# Minibinder design against an archaeal NADH:ubiquinone oxidoreductase subunit

The target is a protein from a Candidatus Bathyarchaeota archaeon that contains the NADH:ubiquinone oxidoreductase 30 kDa subunit domain.

Target sequence: MEKENEIAEKLKKHLKNNVFEVKIPRERRIFVKIGKTALKDAVKYLVHELGFTHLSTITGADTSEEIELIYHLAYKGSIELSLKTTVPKEKPVVPTITDIIPGAVLYEREVHDLLGVAFEGHPDLSPLVLPEEWPERVYPLRKEYTLEKLRKLTESTES

Starting minibinder, 64 residues: QSEIERFLEFFIESREVVREAMEEGGFSPEEVVKEVREIFRKKKGINSRFAQAFLRFVRAVLLQ

Modelled complex:
């Protein structure tokens, strides 16, 4: 784990108090939690200075009061780094990273569709994965969409 | 059957598999992903990009 520890130390030195947590549970696997204001700087540093040029995916989760965002970056197909940040559910906004990693464009649209996170500066946040005529501002991976609420959406569209 | 209804049937069934795995335990992430993928394979008219995105989200949640 010498390489993984070196990466973690460089990240902590660069981002300083914006690194909230670093975990290296096994070889080639790094988890880093950061403050949301450090997101672009962290991605720039990972890509340009540390060689994490491949974005495998962006995922997220509703944790009740916040939305977690996780950027899954890879170094030459060997080390995977999961960069986590959180945003308030009532104002779920981060800057786009598409200017750093153009391949993020569709992943950010997926997260916007499913969880309602806004990516400032994104070229086109139009719906990607939800059905045509899906209700606006209904984000199906948010916890408030219980089975009963989802059934009501189905009943409404059938009437 | 409308597109929204087909989407909701897939989504509800798949969420239930994930919820049970998280609450009851004893399921590997691979077992859960395989089961959700099987649900997708059996349903018609499901957007494949949505299904793949959902599977990535499921895997990420289960590997935390």
């Amino acid at each position: 784990m010498e390489k993984e520890n070196e990466i973690a130390e460089k990240l902590k030195k660069h981002l300083k108090n914006n690194v909230f947590e670093v975990k290296i549970p096994r070889e080639r696997r790094i988890f880093v939690k950061i403050g949301k204001t450090a997101l672009k700087d962290a991605v720039k540093y990972l890509v340009h200075e540390l060689g994490f040029t491949h974005l495998s995916t962006i995922t997220g989760a509703d944790t009740s009061e916040e939305i977690e965002l996780i950027y899954h970056l890879a170094y030459k197909g060997s080390i995977e780094l999961s960069l986590k940040t959180t945003v308030p559910k009532e104002k779920p906004v981060v800057p786009t990273i598409t200017d750093i990693i153009p391949g993020a464009v569709l992943y950010e649209r997926e997260v916007h569709d499913l969880l309602g996170v806004a990516f400032e500066g994104h070229p086109d946040l139009s719906p990607l994965v939800l059905p045509e005529e899906w209700p606006e501002r209904v984000y199906p991976l948010r916890k408030e969409y219980t089975l009963e609420k989802l059934r009501k959406l189905t009943e409404s569209t059938e009437s | 059957q409308s597109e929204i209804e087909r989407f909701l049937e897939f989504f509800i069934e798949s969420r239930e598999v994930v919820r049970e795995a998280m609450e009851e335990g004893g399921f590997s992430p691979e077992e859960v992903v395989k089961e959700v993928r099987e649900i997708f394979r059996k349903k018609k008219g499901i957007n494949s990009r949505f299904a793949q995105a959902f599977l990535r989200f499921v895997r990420a949640v289960l590997l935390q």

The site spans strands, helices and loops. Binder helix 1 lies along target Pro131, Trp134, Pro140 and Leu150, while helix 3 covers Thr57 to Gly60 and Glu110 to Leu115. All structures and binding outcomes here are computed, not measured. Each mutant is built on and compared with the template, the best design up to that point.

Mutant 1: E3M+A53N. Binder Glu3 rests on target Pro131, and Ala53 on target Glu110. Computed binding drops sharply, and the template stays. The mutant cannot be placed on the target with confidence. Asparagine may crowd the space alanine fills, but neither substitution is tested alone.

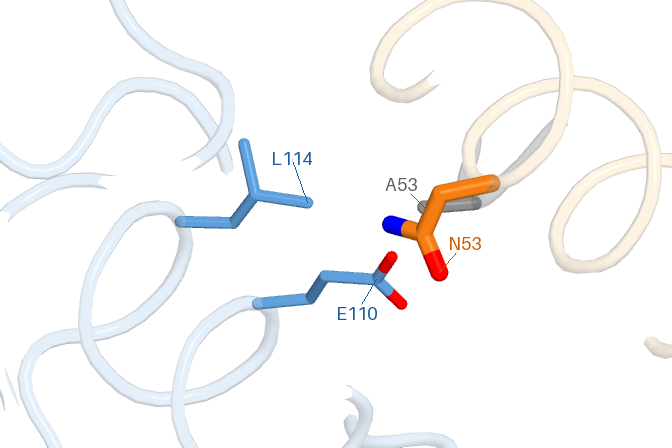
A53N by target Glu110 and Leu114, with the old side chain gray, the new one orange and target residues blue. Dashes in these pictures mark polar contacts in a single prediction; the discussion ignores those that don't recur across predictions.

Mutant 2: I4T+R56H. Binder Ile4 contacts target Pro131, Glu133, Trp134 and Thr157, while Arg56 hydrogen-bonds to target Thr57 and forms a salt bridge with Glu110. The modelled interaction gets stronger, and both substitutions enter the template. Thr4 sits against Trp134 and Thr154, and His56 keeps the Thr57 bond without the salt bridge. Threonine may suit these partly polar surroundings, though the credit cannot be divided.

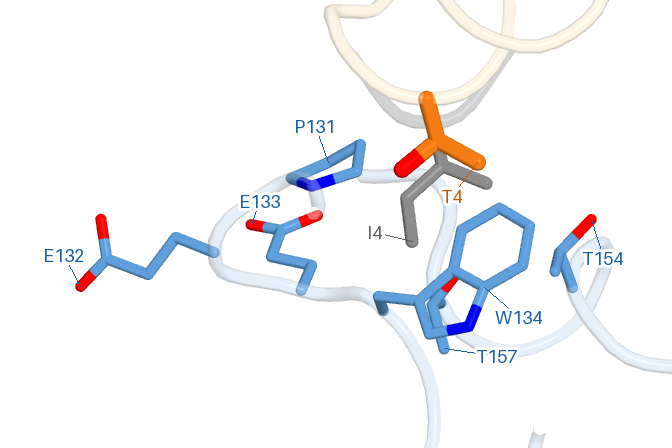
I4T with target Pro131, Glu133, Trp134, Thr154 and Thr157.

Mutant 3: Q64I. The binder's last residue, Gln64, only grazes target Phe31, Ile70 and Lys84. Computed binding goes down steeply, so glutamine stays. Ile64 does settle against Ile70, but binder His56 loses its hydrogen bond to Thr57. A greasy terminus may pull helix 3 out of position.

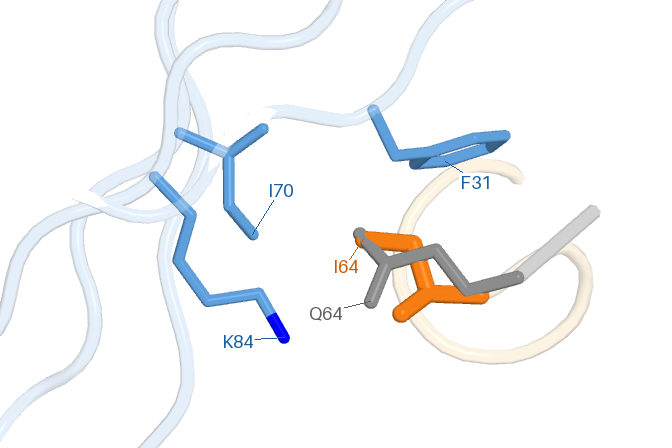
Q64I with target Phe31, Ile70 and Lys84.

Mutant 4: N47W+F57W. Binder loop residue Asn47 brushes target Leu128 and Val129, and Phe57 of helix 3 nestles among target Thr59, Gly60, Leu114 and Leu141. The pair makes the modelled interaction much weaker and is dropped. No reliable bound arrangement emerges. Tryptophan could be too large for the pocket around position 57, although Trp47 may also contribute.

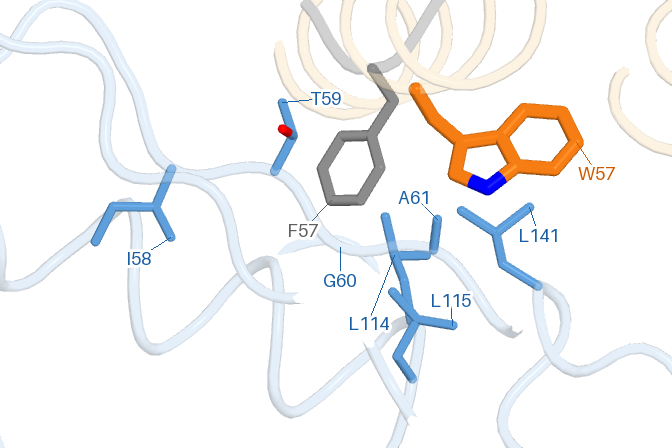
F57W with target Thr59, Gly60, Leu114, Leu115 and Leu141.

Mutant 5: F11L+F50L. Binder Phe11 lies on target Pro140, Leu141 and Leu150, and Phe50 on target Leu114 and Val129. A large fall in computed binding follows, and both phenylalanines are retained. Leu11 hardly reaches its former partners, and Leu50 keeps only Val129. Leucine probably fills these nonpolar patches too poorly, but each position's share is unknown.

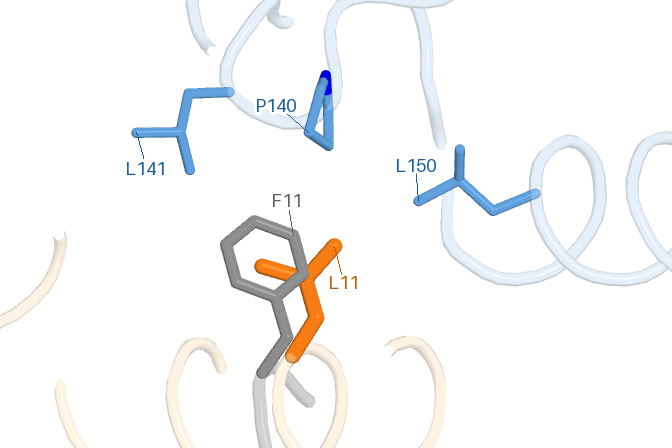
F11L with target Pro140, Leu141 and Leu150.

Mutant 6: F7I. In helix 1, binder Phe7 presses against target Leu130, Pro131 and Trp134. The modelled interaction becomes far weaker, leaving the template as it is. The mutant's position on the target is uncertain. A flat aromatic ring likely fits against proline and tryptophan in a way that short, branched isoleucine cannot.

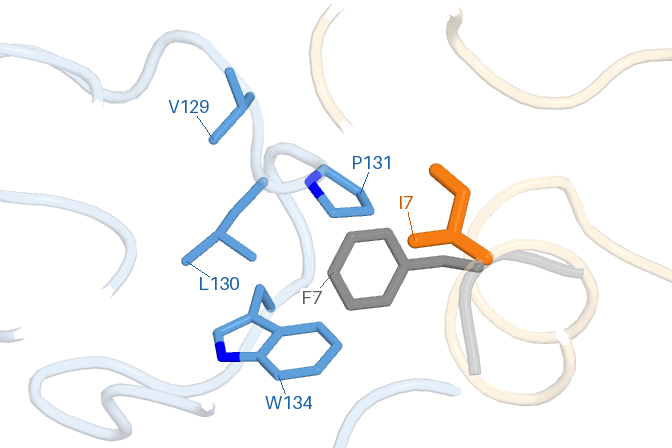
F7I with target Leu130, Pro131 and Trp134.

Mutant 7: I12E. Binder Ile12, in helix 1, touches target Leu147. Computed binding goes up, and this mutant becomes the template. Glu12 still leans on Leu147 and adds a salt bridge to target Arg151, while binder Glu3 gains a hydrogen bond to the target's Glu132 backbone. Glutamate seems to serve twice, packing with its carbon stem and pairing charges with its tip.

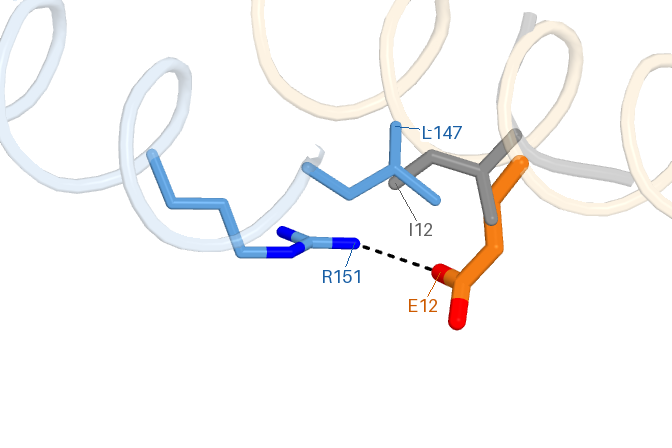
I12E with target Leu147 and Arg151.

Mutant 8: E9D+H56D. Binder Glu9 makes only glancing contact with target Arg151, and His56 packs against and hydrogen-bonds to target Thr57. With both changed, the modelled interaction strengthens, and the two aspartates are carried forward. Asp9 forms a salt bridge with Arg151, and Asp56 preserves the Thr57 contacts. The added charge pair is a plausible cause, though its effect is not isolated.

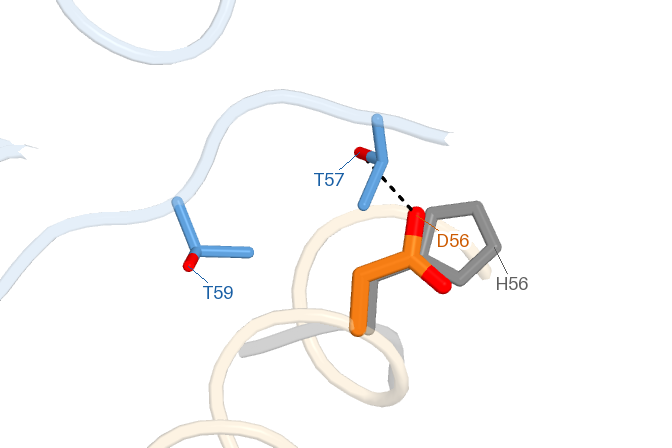
H56D with target Thr57 and Thr59.

Mutant 9: F57Y. Binder Phe57 sits among target Thr59, Gly60, Leu114, Leu115 and Leu141. Computed binding goes down by a wide margin, so the template keeps phenylalanine. Of those partners, Tyr57 retains only Leu141. The pocket apparently has no room or suitable partner for a hydroxyl, which displaces the ring.

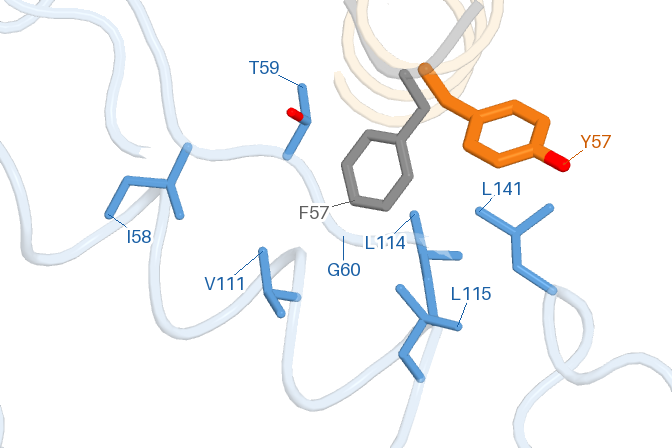
F57Y with target Thr59, Gly60, Val111, Leu114, Leu115 and Leu141.

Mutant 10: L63E. Near the end of helix 3, binder Leu63 skims target Phe31. The substitution gives a stronger modelled interaction and joins the template. Glu63 forms salt bridges with target Arg26 and Arg29 and also rests on Phe31. As at position 12, an acid appears to exploit positive charge that a hydrophobic residue leaves unpaired.

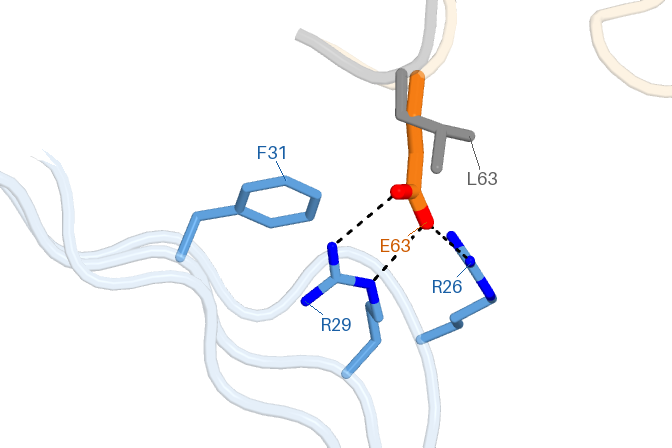
L63E with target Arg26, Arg29 and Phe31.

Mutant 11: F57Y, now on the Glu63 template. Here binder Phe57 contacts target Thr59, Gly60, Val111, Leu114, Leu115 and Leu141. Computed binding goes down, and tyrosine is again set aside. Tyr57 touches just Ala61 and Leu141. The loss is smaller than before, but the same poor fit of the hydroxyl is the likely cause.

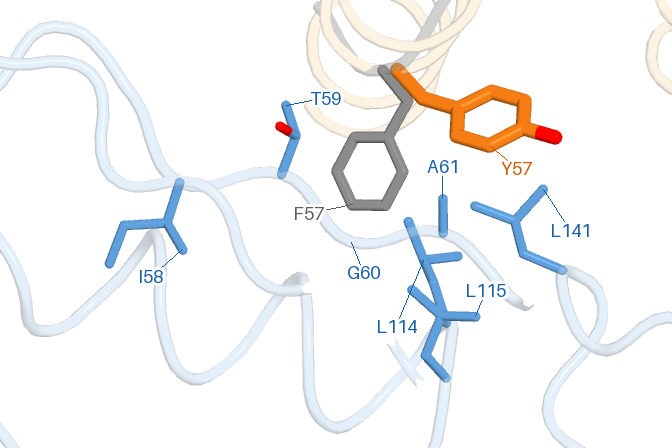
F57Y with target Thr59, Gly60, Ala61, Leu114, Leu115 and Leu141.

Mutant 12: R15L. In the template, binder Arg15 of helix 1 lightly touches target Pro140, Tyr145 and Leu147. The modelled interaction gets weaker, so arginine remains. Leu15 only brushes Leu147, and binder Phe57 slips off Thr59 and Gly60. Arginine can hydrogen-bond to the Tyr145 backbone, as in the starting design, and losing that option may let the binder shift.

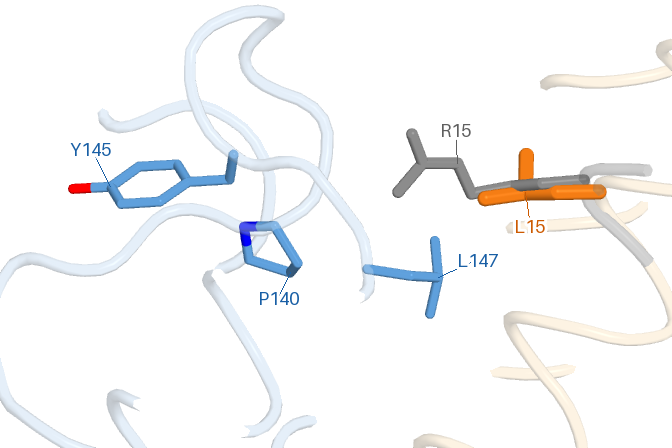
R15L with target Pro140, Tyr145 and Leu147.

Mutant 13: N47H. Binder Asn47, in the loop before helix 3, lies just within reach of target Leu128 and Val129. Histidine lowers computed binding and is not kept. His47 makes no lasting contact with the target. So small a contact change does not explain the result, though asparagine may help shape the loop.

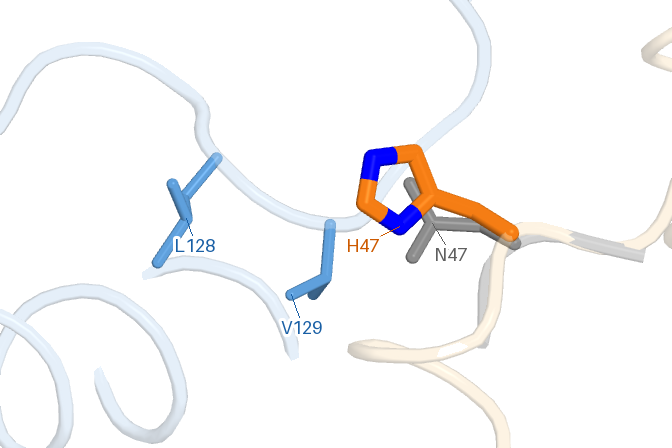
N47H with target Leu128 and Val129.

Mutant 14: R49E. Binder Arg49, early in helix 3, lies across target Leu106, Leu128 and Val129 and forms a salt bridge with Glu110. The modelled interaction weakens greatly, and the template is unchanged. Glu49 is left with faint contacts to Glu110, Leu128 and Val129. The charge reversal probably turns attraction into repulsion while also sacrificing the packing of arginine's long stem.

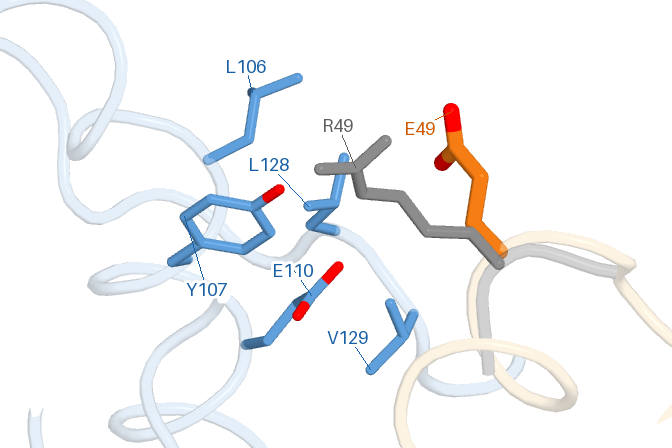
R49E with target Leu106, Glu110, Leu128 and Val129.

Mutant 15: F54L. Binder Phe54, in helix 3, rests on target Leu141. Computed binding is essentially unchanged, and the template keeps Phe54. Leu54 has no consistent target contact, while binder Thr4 and Arg15 pick up target Glu158 and Leu147, respectively. This ring's contact seems dispensable, or is offset by those small adjustments.

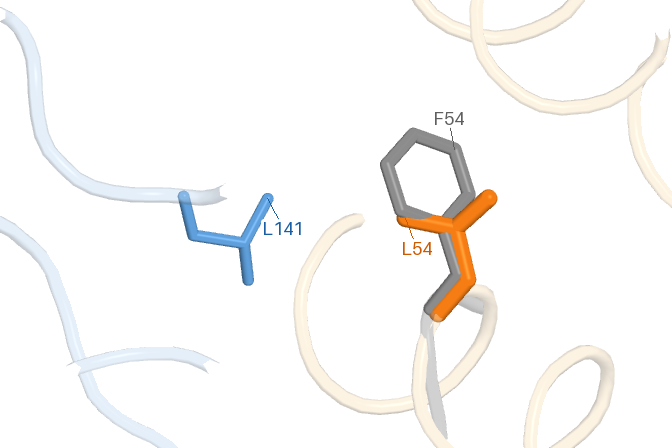
F54L with target Leu141.

Mutant 16: L8M. Binder Leu8, in helix 1, is surrounded by target Trp134, Leu147, Leu150 and Arg151. The modelled interaction holds about level, and leucine stays. Met8 keeps all these partners except Leu147, which binder Phe11 takes up. A flexible nonpolar side chain of similar size appears to fill the space equally well.

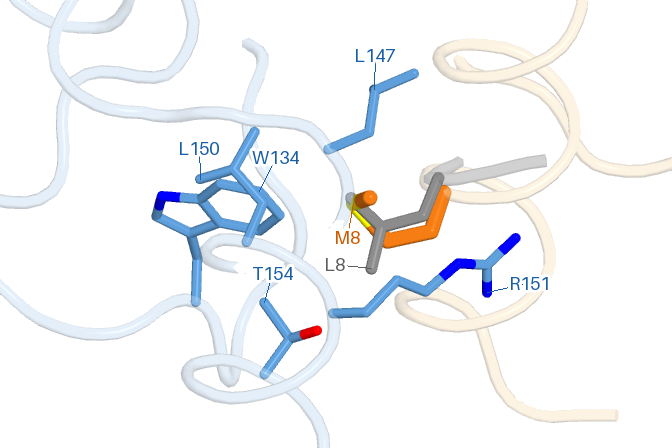
L8M with target Trp134, Leu147, Leu150 and Arg151.

Mutant 17: A51L. Binder Ala51, in helix 3, has no persistent contact with the target. Computed binding goes down, and the substitution is discarded. Leu51 does not engage the target either, but binder Phe57 loses Thr59, Gly60 and Leu114. The extra bulk may disturb the binder's own packing and so move helix 3.

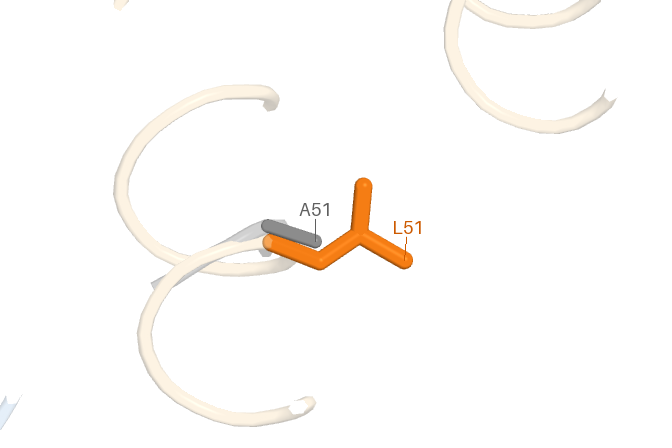
A51L, with no target residue close enough to be drawn.

## Final design

The best design overall is mutant 10, which differs from the start by I4T+E9D+I12E+R56D+L63E. Its computed binding is far stronger than the starting design's, and its interface is predicted with confidence.

Final sequence: QSETERFLDFFEESREVVREAMEEGGFSPEEVVKEVREIFRKKKGINSRFAQAFLDFVRAVLEQ

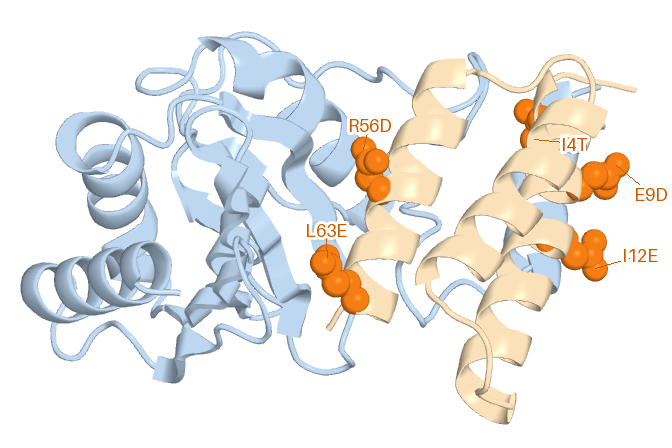
The final complex, with the target pale blue, the binder pale orange and side chains that differ from the start as orange spheres.

## What the target wants

The predictions favor a nonpolar center with matched charges around it. Binder Phe7 on target Pro131 and Trp134, and Phe57 in the pocket by target Leu114 and Leu141, are the clearest anchors. Phe11 and Phe50 are worth keeping too, although they are only tested together. Position 8 accepts leucine or methionine, and position 54 phenylalanine or leucine.

For charge, the models favor Arg49 opposite target Glu110, Glu12 opposite Arg151, and Glu63 opposite Arg26 and Arg29. Asp9, a small polar residue at position 4 and a hydrogen-bonding partner for target Thr57 at position 56 also fit, with support only from paired substitutions.

The predictions argue against isoleucine at binder position 7, tyrosine and possibly tryptophan at 57, an acid at 49, and added bulk at 51. They also favor leaving Arg15, Asn47 and Gln64 in place, since replacing even these lightly contacting residues lowers computed binding.